Editing a minibinder against a flavodoxin-like protein

The target is a flavodoxin-like domain-containing protein from Lactobacillales.

Target sequence: MTRISILYASTEGNTQSFVDKLKTIAESNGDQLEARMIGDETEYANETTPYVAIVPTYLTGGTGTGPDVVENFTNALGEYIEFGRNSHYLKGVIGSGNRNFNVQFNLTALRYADKFKVPMLFAYELRGSQFDAVKAYNIMKPLFGG

Starting binder: QDIDGYNLTEDEKIAARVFARNLDAFRAMGEPARETAREQFARFIEIFDSPRFKELTEALAEEFLRRNQ

In silico complex, binder last:
Amino acid sequence: MTRISILYASTEGNTQSFVDKLKTIAESNGDQLEARMIGDETEYANETTPYVAIVPTYLTGGTGTGPDVVENFTNALGEYIEFGRNSHYLKGVIGSGNRNFNVQFNLTALRYADKFKVPMLFAYELRGSQFDAVKAYNIMKPLFGG
Amino acid sequence: QDIDGYNLTEDEKIAARVFARNLDAFRAMGEPARETAREQFARFIEIFDSPRFKELTEALAEEFLRRNQ
């Protein structure tokens, strides 16, 4: 039994949909997947075990200083990872994006990977397919001892 | 490789650094992860549509292979 831990930011339910697919795949393999959404009202806490971050791009990438709300959502997850020693337990990032924003496709996840010096494990579009979720699960599982 | 010599945008430089880190990380994770990494960065090459970024990623991959012979 492998215990997989995910922190994520979500907009419009797309990331939540992908996380739900990941949970189903983990359960069908006898594993446990915990996923927690990090937003502006999330209290900072100390992580003590490995986790992966799922980061949607259009929260940050397209507009720069556009709608301040988008920057706030992106800032919350990034600030949570920076809190205390939380970045020490971050093992990688997964990006989601929209190909219609070409240059900004998965840019937030790339920036997180570079900032926190971790691999960018996977990238998918919008809600992600079942095949995307199977690939992401197989990539994450070894990072948690599976 | 000298990323600055390719006259890249800041986001292309970020992507190139992440690509190099991913080569190291996925080497330890076996062939399924390596195939996924190749697919991932092929998508970035398509999205950036930048011959200079493509040339840099190819050079980084070649250098990685040479260093690990």

Every structure and every change in binding here is a prediction, not a measurement.

Q: With F44→Y, E46→R and F48→H, is the binder predicted to hold the target more tightly than the reference (the best design so far, initially the starting binder)?

A: Seemingly not; its grip loosens. In helix 2, F44 lies against the target's F105, N106, L110 and M120, while the more polar tyrosine keeps only L110. Reversing the charge at 46 removes a salt bridge to target R99, and loop residue H48 gives up target L110. Any of these losses could matter.

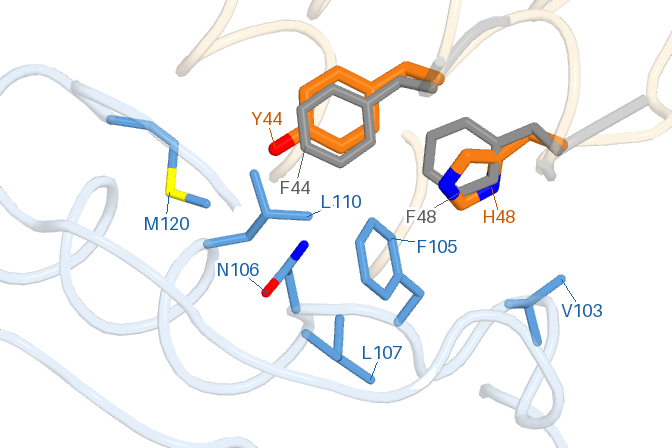
F44→Y and F48→H near target F105, L110 and M120, with old side chains gray, new ones orange and target residues blue. Here and below, any dashes link polar atoms that lie close in one sampled model; the discussion ignores those that don't recur across predictions.

Q: Suppose D24→E, R43→Y and Q69→N were present. Would predicted binding be poorer?

A: No, about as good as before. In helix 2, tyrosine trades a salt bridge to target E125 for packing on target R99 and F105, and takes a positive charge away from R99. These effects may cancel. Positions 24 and 69 make no lasting contact.

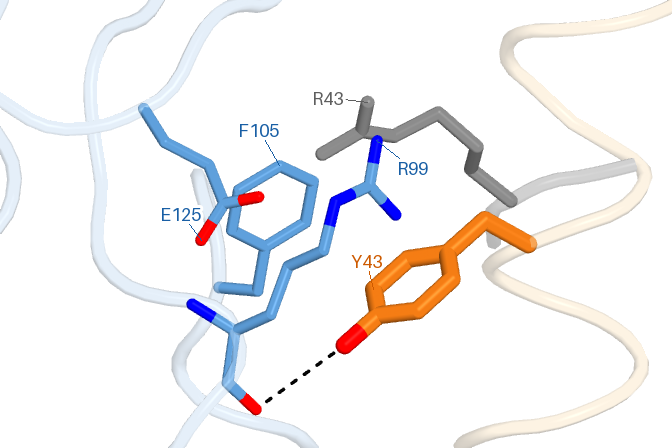
R43→Y with target R99, F105 and E125.

Q: Does a design with V18→L, R21→Y and T36→M retain, exceed or fall short of the reference's predicted binding?

A: It falls far short, and cannot be placed reliably on the target. In the reference, helix 1 rests V18 against target L110, A113 and D114, and R21 against target K117 and V118. Leucine may crowd valine's site, but without a dependable structure the cause stays open.

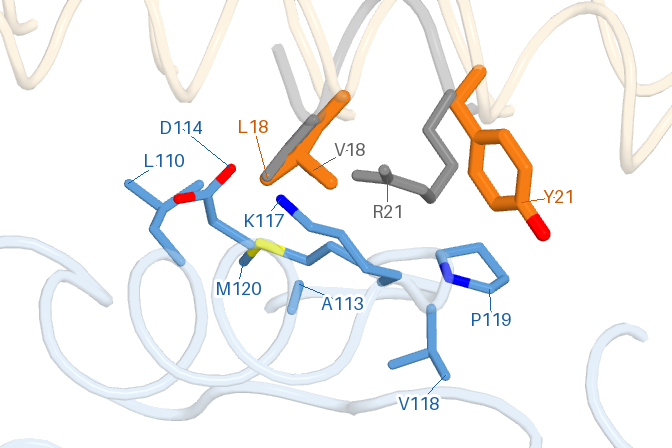
R21→Y and V18→L near target L110, A113, K117 and V118.

Q: Do A15→V, R21→Y and F48→Y impair modelled binding?

A: Yes, it is impaired. Y21 keeps target K117 but loses V118, perhaps lacking arginine's flexible reach. Y48 leaves target L110 and hydrogen-bonds to the backbone of target V103. In helix 1, V15 only grazes L110, as alanine does.

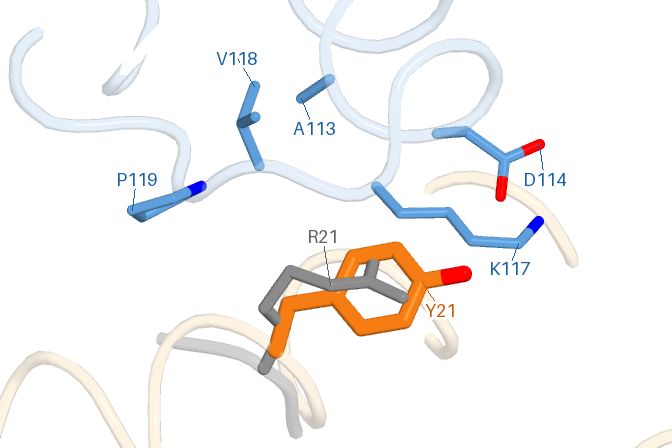
R21→Y beside target K117 and V118.

Q: Is a design with D11→N, A15→V and E46→D predicted to bind more strongly?

A: No, more weakly. In helix 1, neutral N11 still touches target L107, but the salt bridge to target R111 becomes a hydrogen bond. D46, one carbon shorter than glutamate, loses target R99. With V15 adding no contact, the two lost charge pairs are a plausible cause.

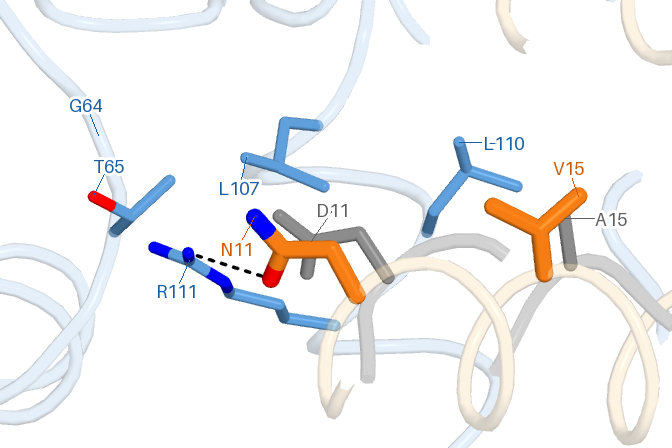
D11→N and A15→V near target L107, L110 and R111.

Q: Is the modelled grip tighter with R21→W, F26→M and F48→D?

A: Seemingly not; it loosens greatly. W21 misses target V118, and charged D48, a poor partner for leucine, leaves target L110. The binder's F44 also loses target F105 and N106. M26, in helix 1, reaches target L121, but that seems little compensation.

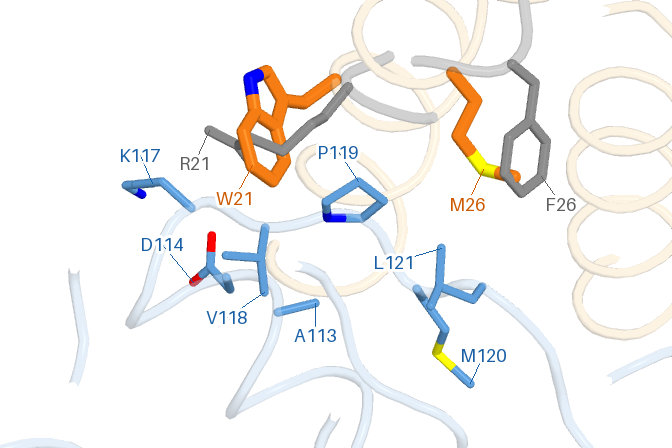
R21→W and F26→M near target K117, V118 and L121.

Q: Suppose the binder carried R17→Q, R21→K and F26→Y. Would its predicted binding suffer?

A: Yes, severely. In helix 1, uncharged Q17 cannot keep arginine's salt bridge to target D114. K21 preserves the positive charge yet loses target V118, suggesting that arginine's shape matters there. Y26 only skims target M120 and L121.

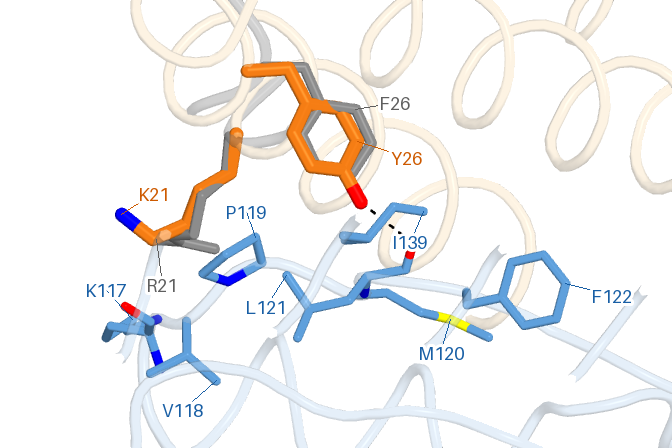
R21→K and F26→Y near target K117, V118, M120 and L121.

Q: With D11→F, A15→I and V18→K, does computed binding match, exceed or fall short of the reference's?

A: It falls far short, with no trustworthy binding position. Phenylalanine removes the charge that pairs with target R111, isoleucine adds bulk near target L110, and lysine brings a long, charged chain to valine's largely nonpolar site. These are possible causes only.

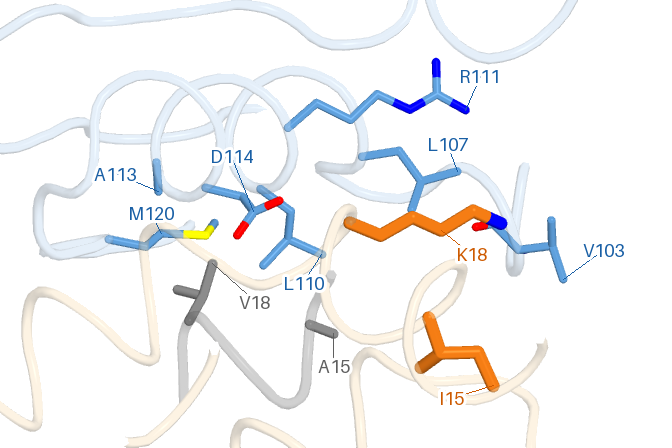
V18→K and A15→I, laid onto the reference's pose, near target L110, A113 and D114.

Q: Do I14→L, R17→H and F44→I harm predicted binding?

A: Yes, badly. In helix 1, L14 keeps isoleucine's contacts with target L110, R111 and D114. However, the shorter, mostly neutral H17 loses the D114 salt bridge, and I44 merely brushes the surface that phenylalanine covers. The harm more likely comes from these two.

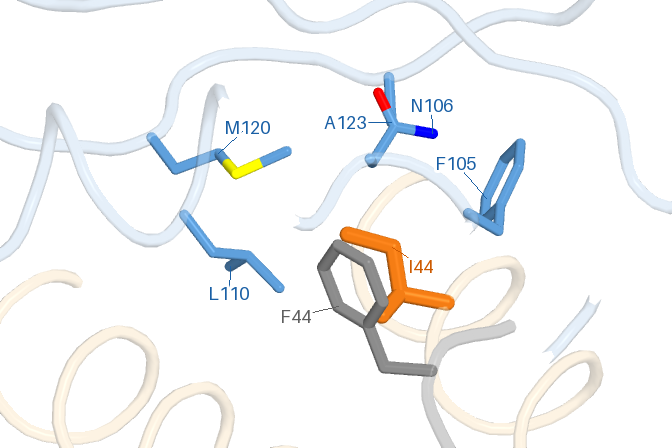
F44→I near target F105, L110 and M120.

Q: Do I14→V, D24→E and R43→K make a stronger binder in the prediction?

A: No, an equivalent one. The smaller V14 loses target R111 but keeps L110 and D114. K43 gives up target E125, while the binder's Q40 gains a hydrogen bond to the backbone of target A123. E24 stays clear of the target. R43's salt bridge appears dispensable.

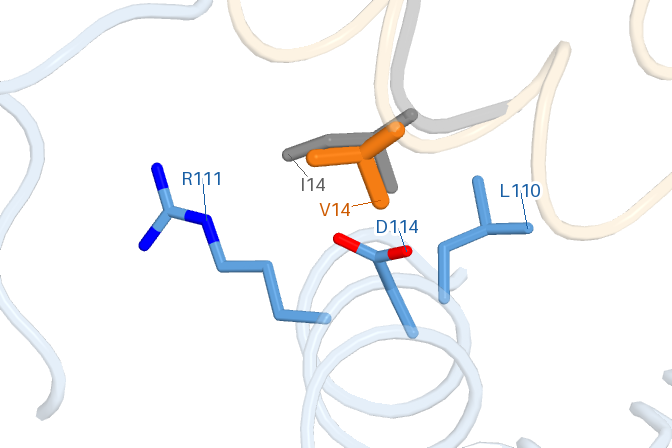
I14→V beside target L110, R111 and D114.

Q: Is the binder expected to hold on more tightly with I14→F, A15→K and T36→N?

A: Seemingly not; its hold weakens. F14 adds target L107 and K15 bonds to the backbone of target V103, but the binder's D11 loses both L107 and its salt bridge to target R111. The larger neighbours may displace it. In helix 2, N36 keeps target I139 but drops F122.

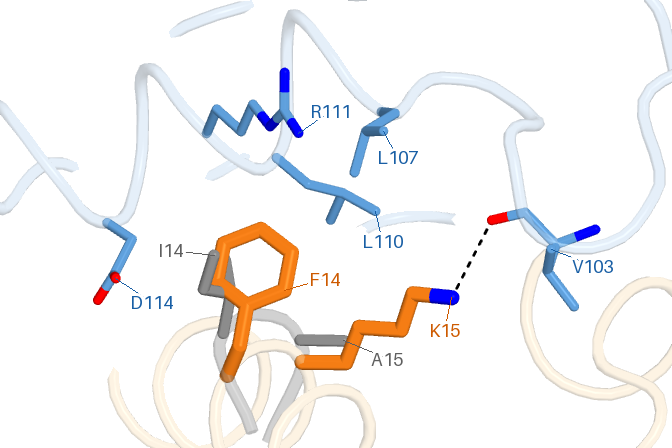
I14→F and A15→K near target V103, L107 and R111.

Q: Suppose F26→A, T36→Y and F44→Q were made. Would this be a poorer binder in the model?

A: No, roughly as good. A26 makes no contact, and polar Q44 has only glancing ones. Y36, however, spreads over target L121, F122, A123 and I139 and hydrogen-bonds to the A123 backbone, which may offset the loss of the ring at 44.

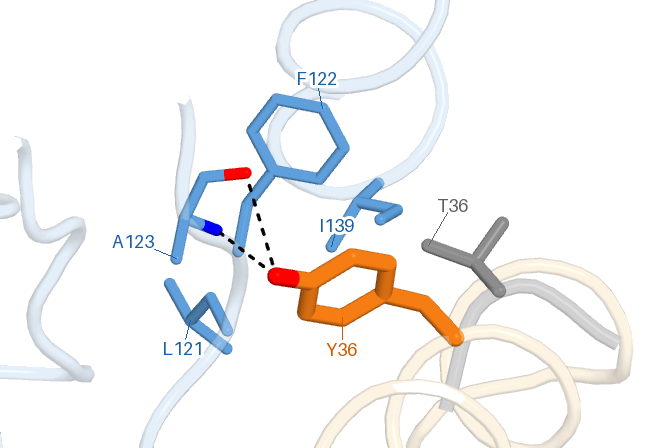
T36→Y with target L121, F122, A123 and I139.

Q: Do A25→F, F26→M and R43→D raise, retain or lower predicted binding?

A: They retain it. In helix 1, F25 extends alanine's contact with target P119 to L121 and L143, while M26 and D43 have no stable partner. The extra nonpolar packing brings no net gain in this combination.

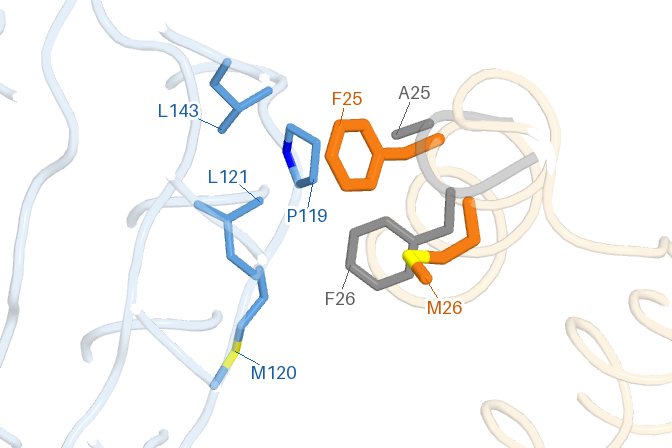
A25→F and F26→M near target P119, L121 and L143.

Q: Do A25→S, A33→P and R43→Y impair computed binding?

A: No, they improve it, and this design becomes the reference. Y43 now lies on target F122 and A123 and hydrogen-bonds to the A123 backbone. S25 keeps target P119, and P33, in helix 2, stays off the target. The binder's F26 gains target I139 as M29 moves from I139 to L143. Since R43→Y brought no net gain earlier, its companions may help by adjusting how the helices sit.

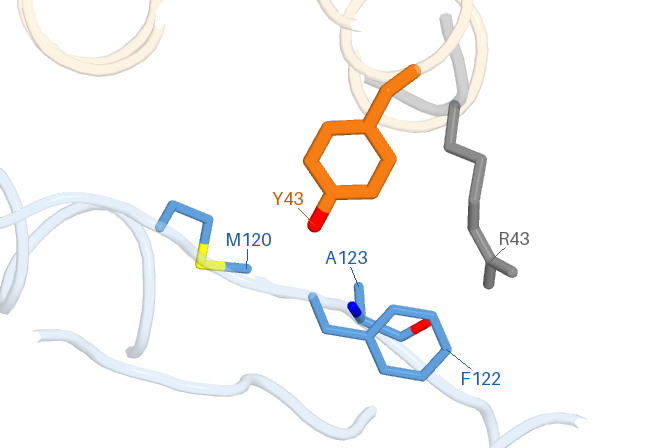
R43→Y with target M120, F122 and A123, the earlier binder laid onto this design's pose.

Q: Does adding Q1→M, T36→I and I47→E give stronger predicted binding than the new reference?

A: Yes, stronger, so these edits are carried forward too. In helix 2, E47 gives up isoleucine's contact with target L110, keeps F105 and forms a salt bridge with target R99. Positions 1 and 36 have no steady contact before or after, making that charge pair the likeliest explanation, though it is not tested alone.

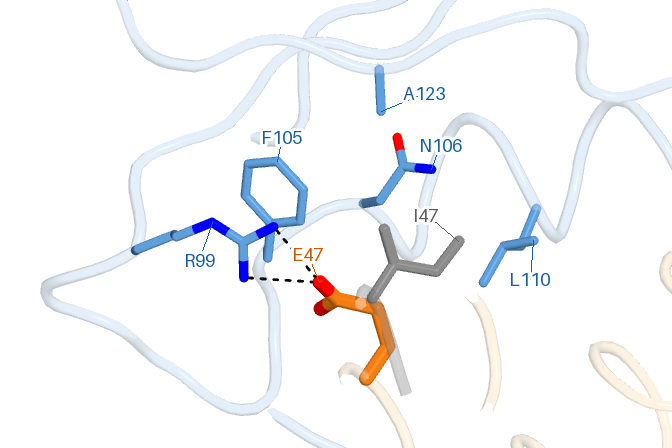
I47→E near target R99, F105 and L110.

Q: Does the predicted grip tighten with D11→N, F44→I and F48→Y?

A: Seemingly not; it slackens, and the reference stands. N11 loses the salt bridge to target R111. I44 adds target M120 and A123, but the binder's Y43 loses M120 and a hydrogen bond to target N106. Y48 keeps target L110 and bonds to the V103 backbone, evidently without making up the difference.

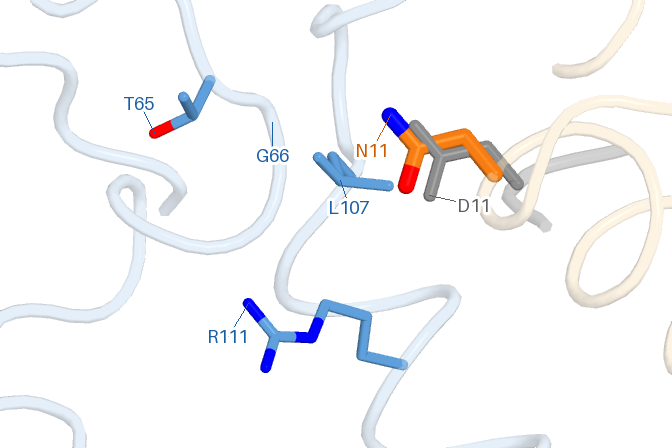
D11→N near target L107 and R111.

Q: Which design is best overall?

A: The one combining Q1→M, A25→S, A33→P, T36→I, R43→Y and I47→E. It is predicted to bind far better than the starting binder, with a confidently modelled interface.

Final binder: MDIDGYNLTEDEKIAARVFARNLDSFRAMGEPPREIAREQFAYFIEEFDSPRFKELTEALAEEFLRRNQ

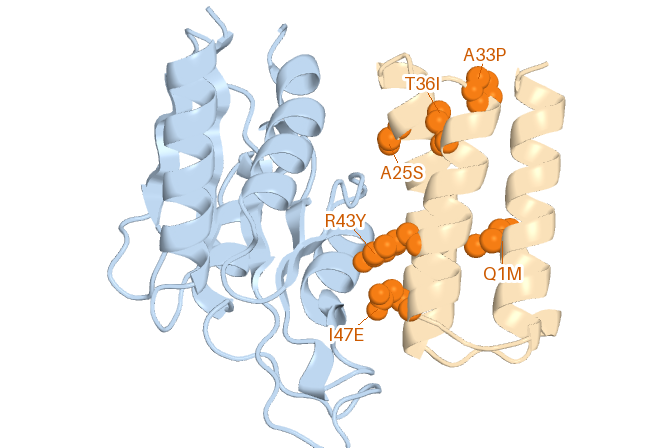
The whole final complex, with the target pale blue, the binder pale orange and side chains that differ from the start as orange spheres.

Q: What does this target want from a binder?

A: The predictions favor nonpolar cover for target L110, flanked by charge pairs. Binder positions 14 and 18 supply compact, branched side chains, and 44 and 48 supply phenylalanines. Acidic D11 meets target R111, basic R17 meets target D114, and acidic E47 meets target R99.

Further along, binder R21 reaches target K117 and V118, N22 bonds to the target's M120 backbone, and F26 and M29 cover the target's nonpolar L121, I139 and L143. A tyrosine near target A123, at binder position 43 in the final design, also appears useful.

The predictions disfavor removing the charges at 11 and 17, enlarging A15 or V18, and replacing R21 or F48. Replacing F44 is tolerated only in the design that also carries Y36. Because the edits always come in groups, each of these preferences is an inference.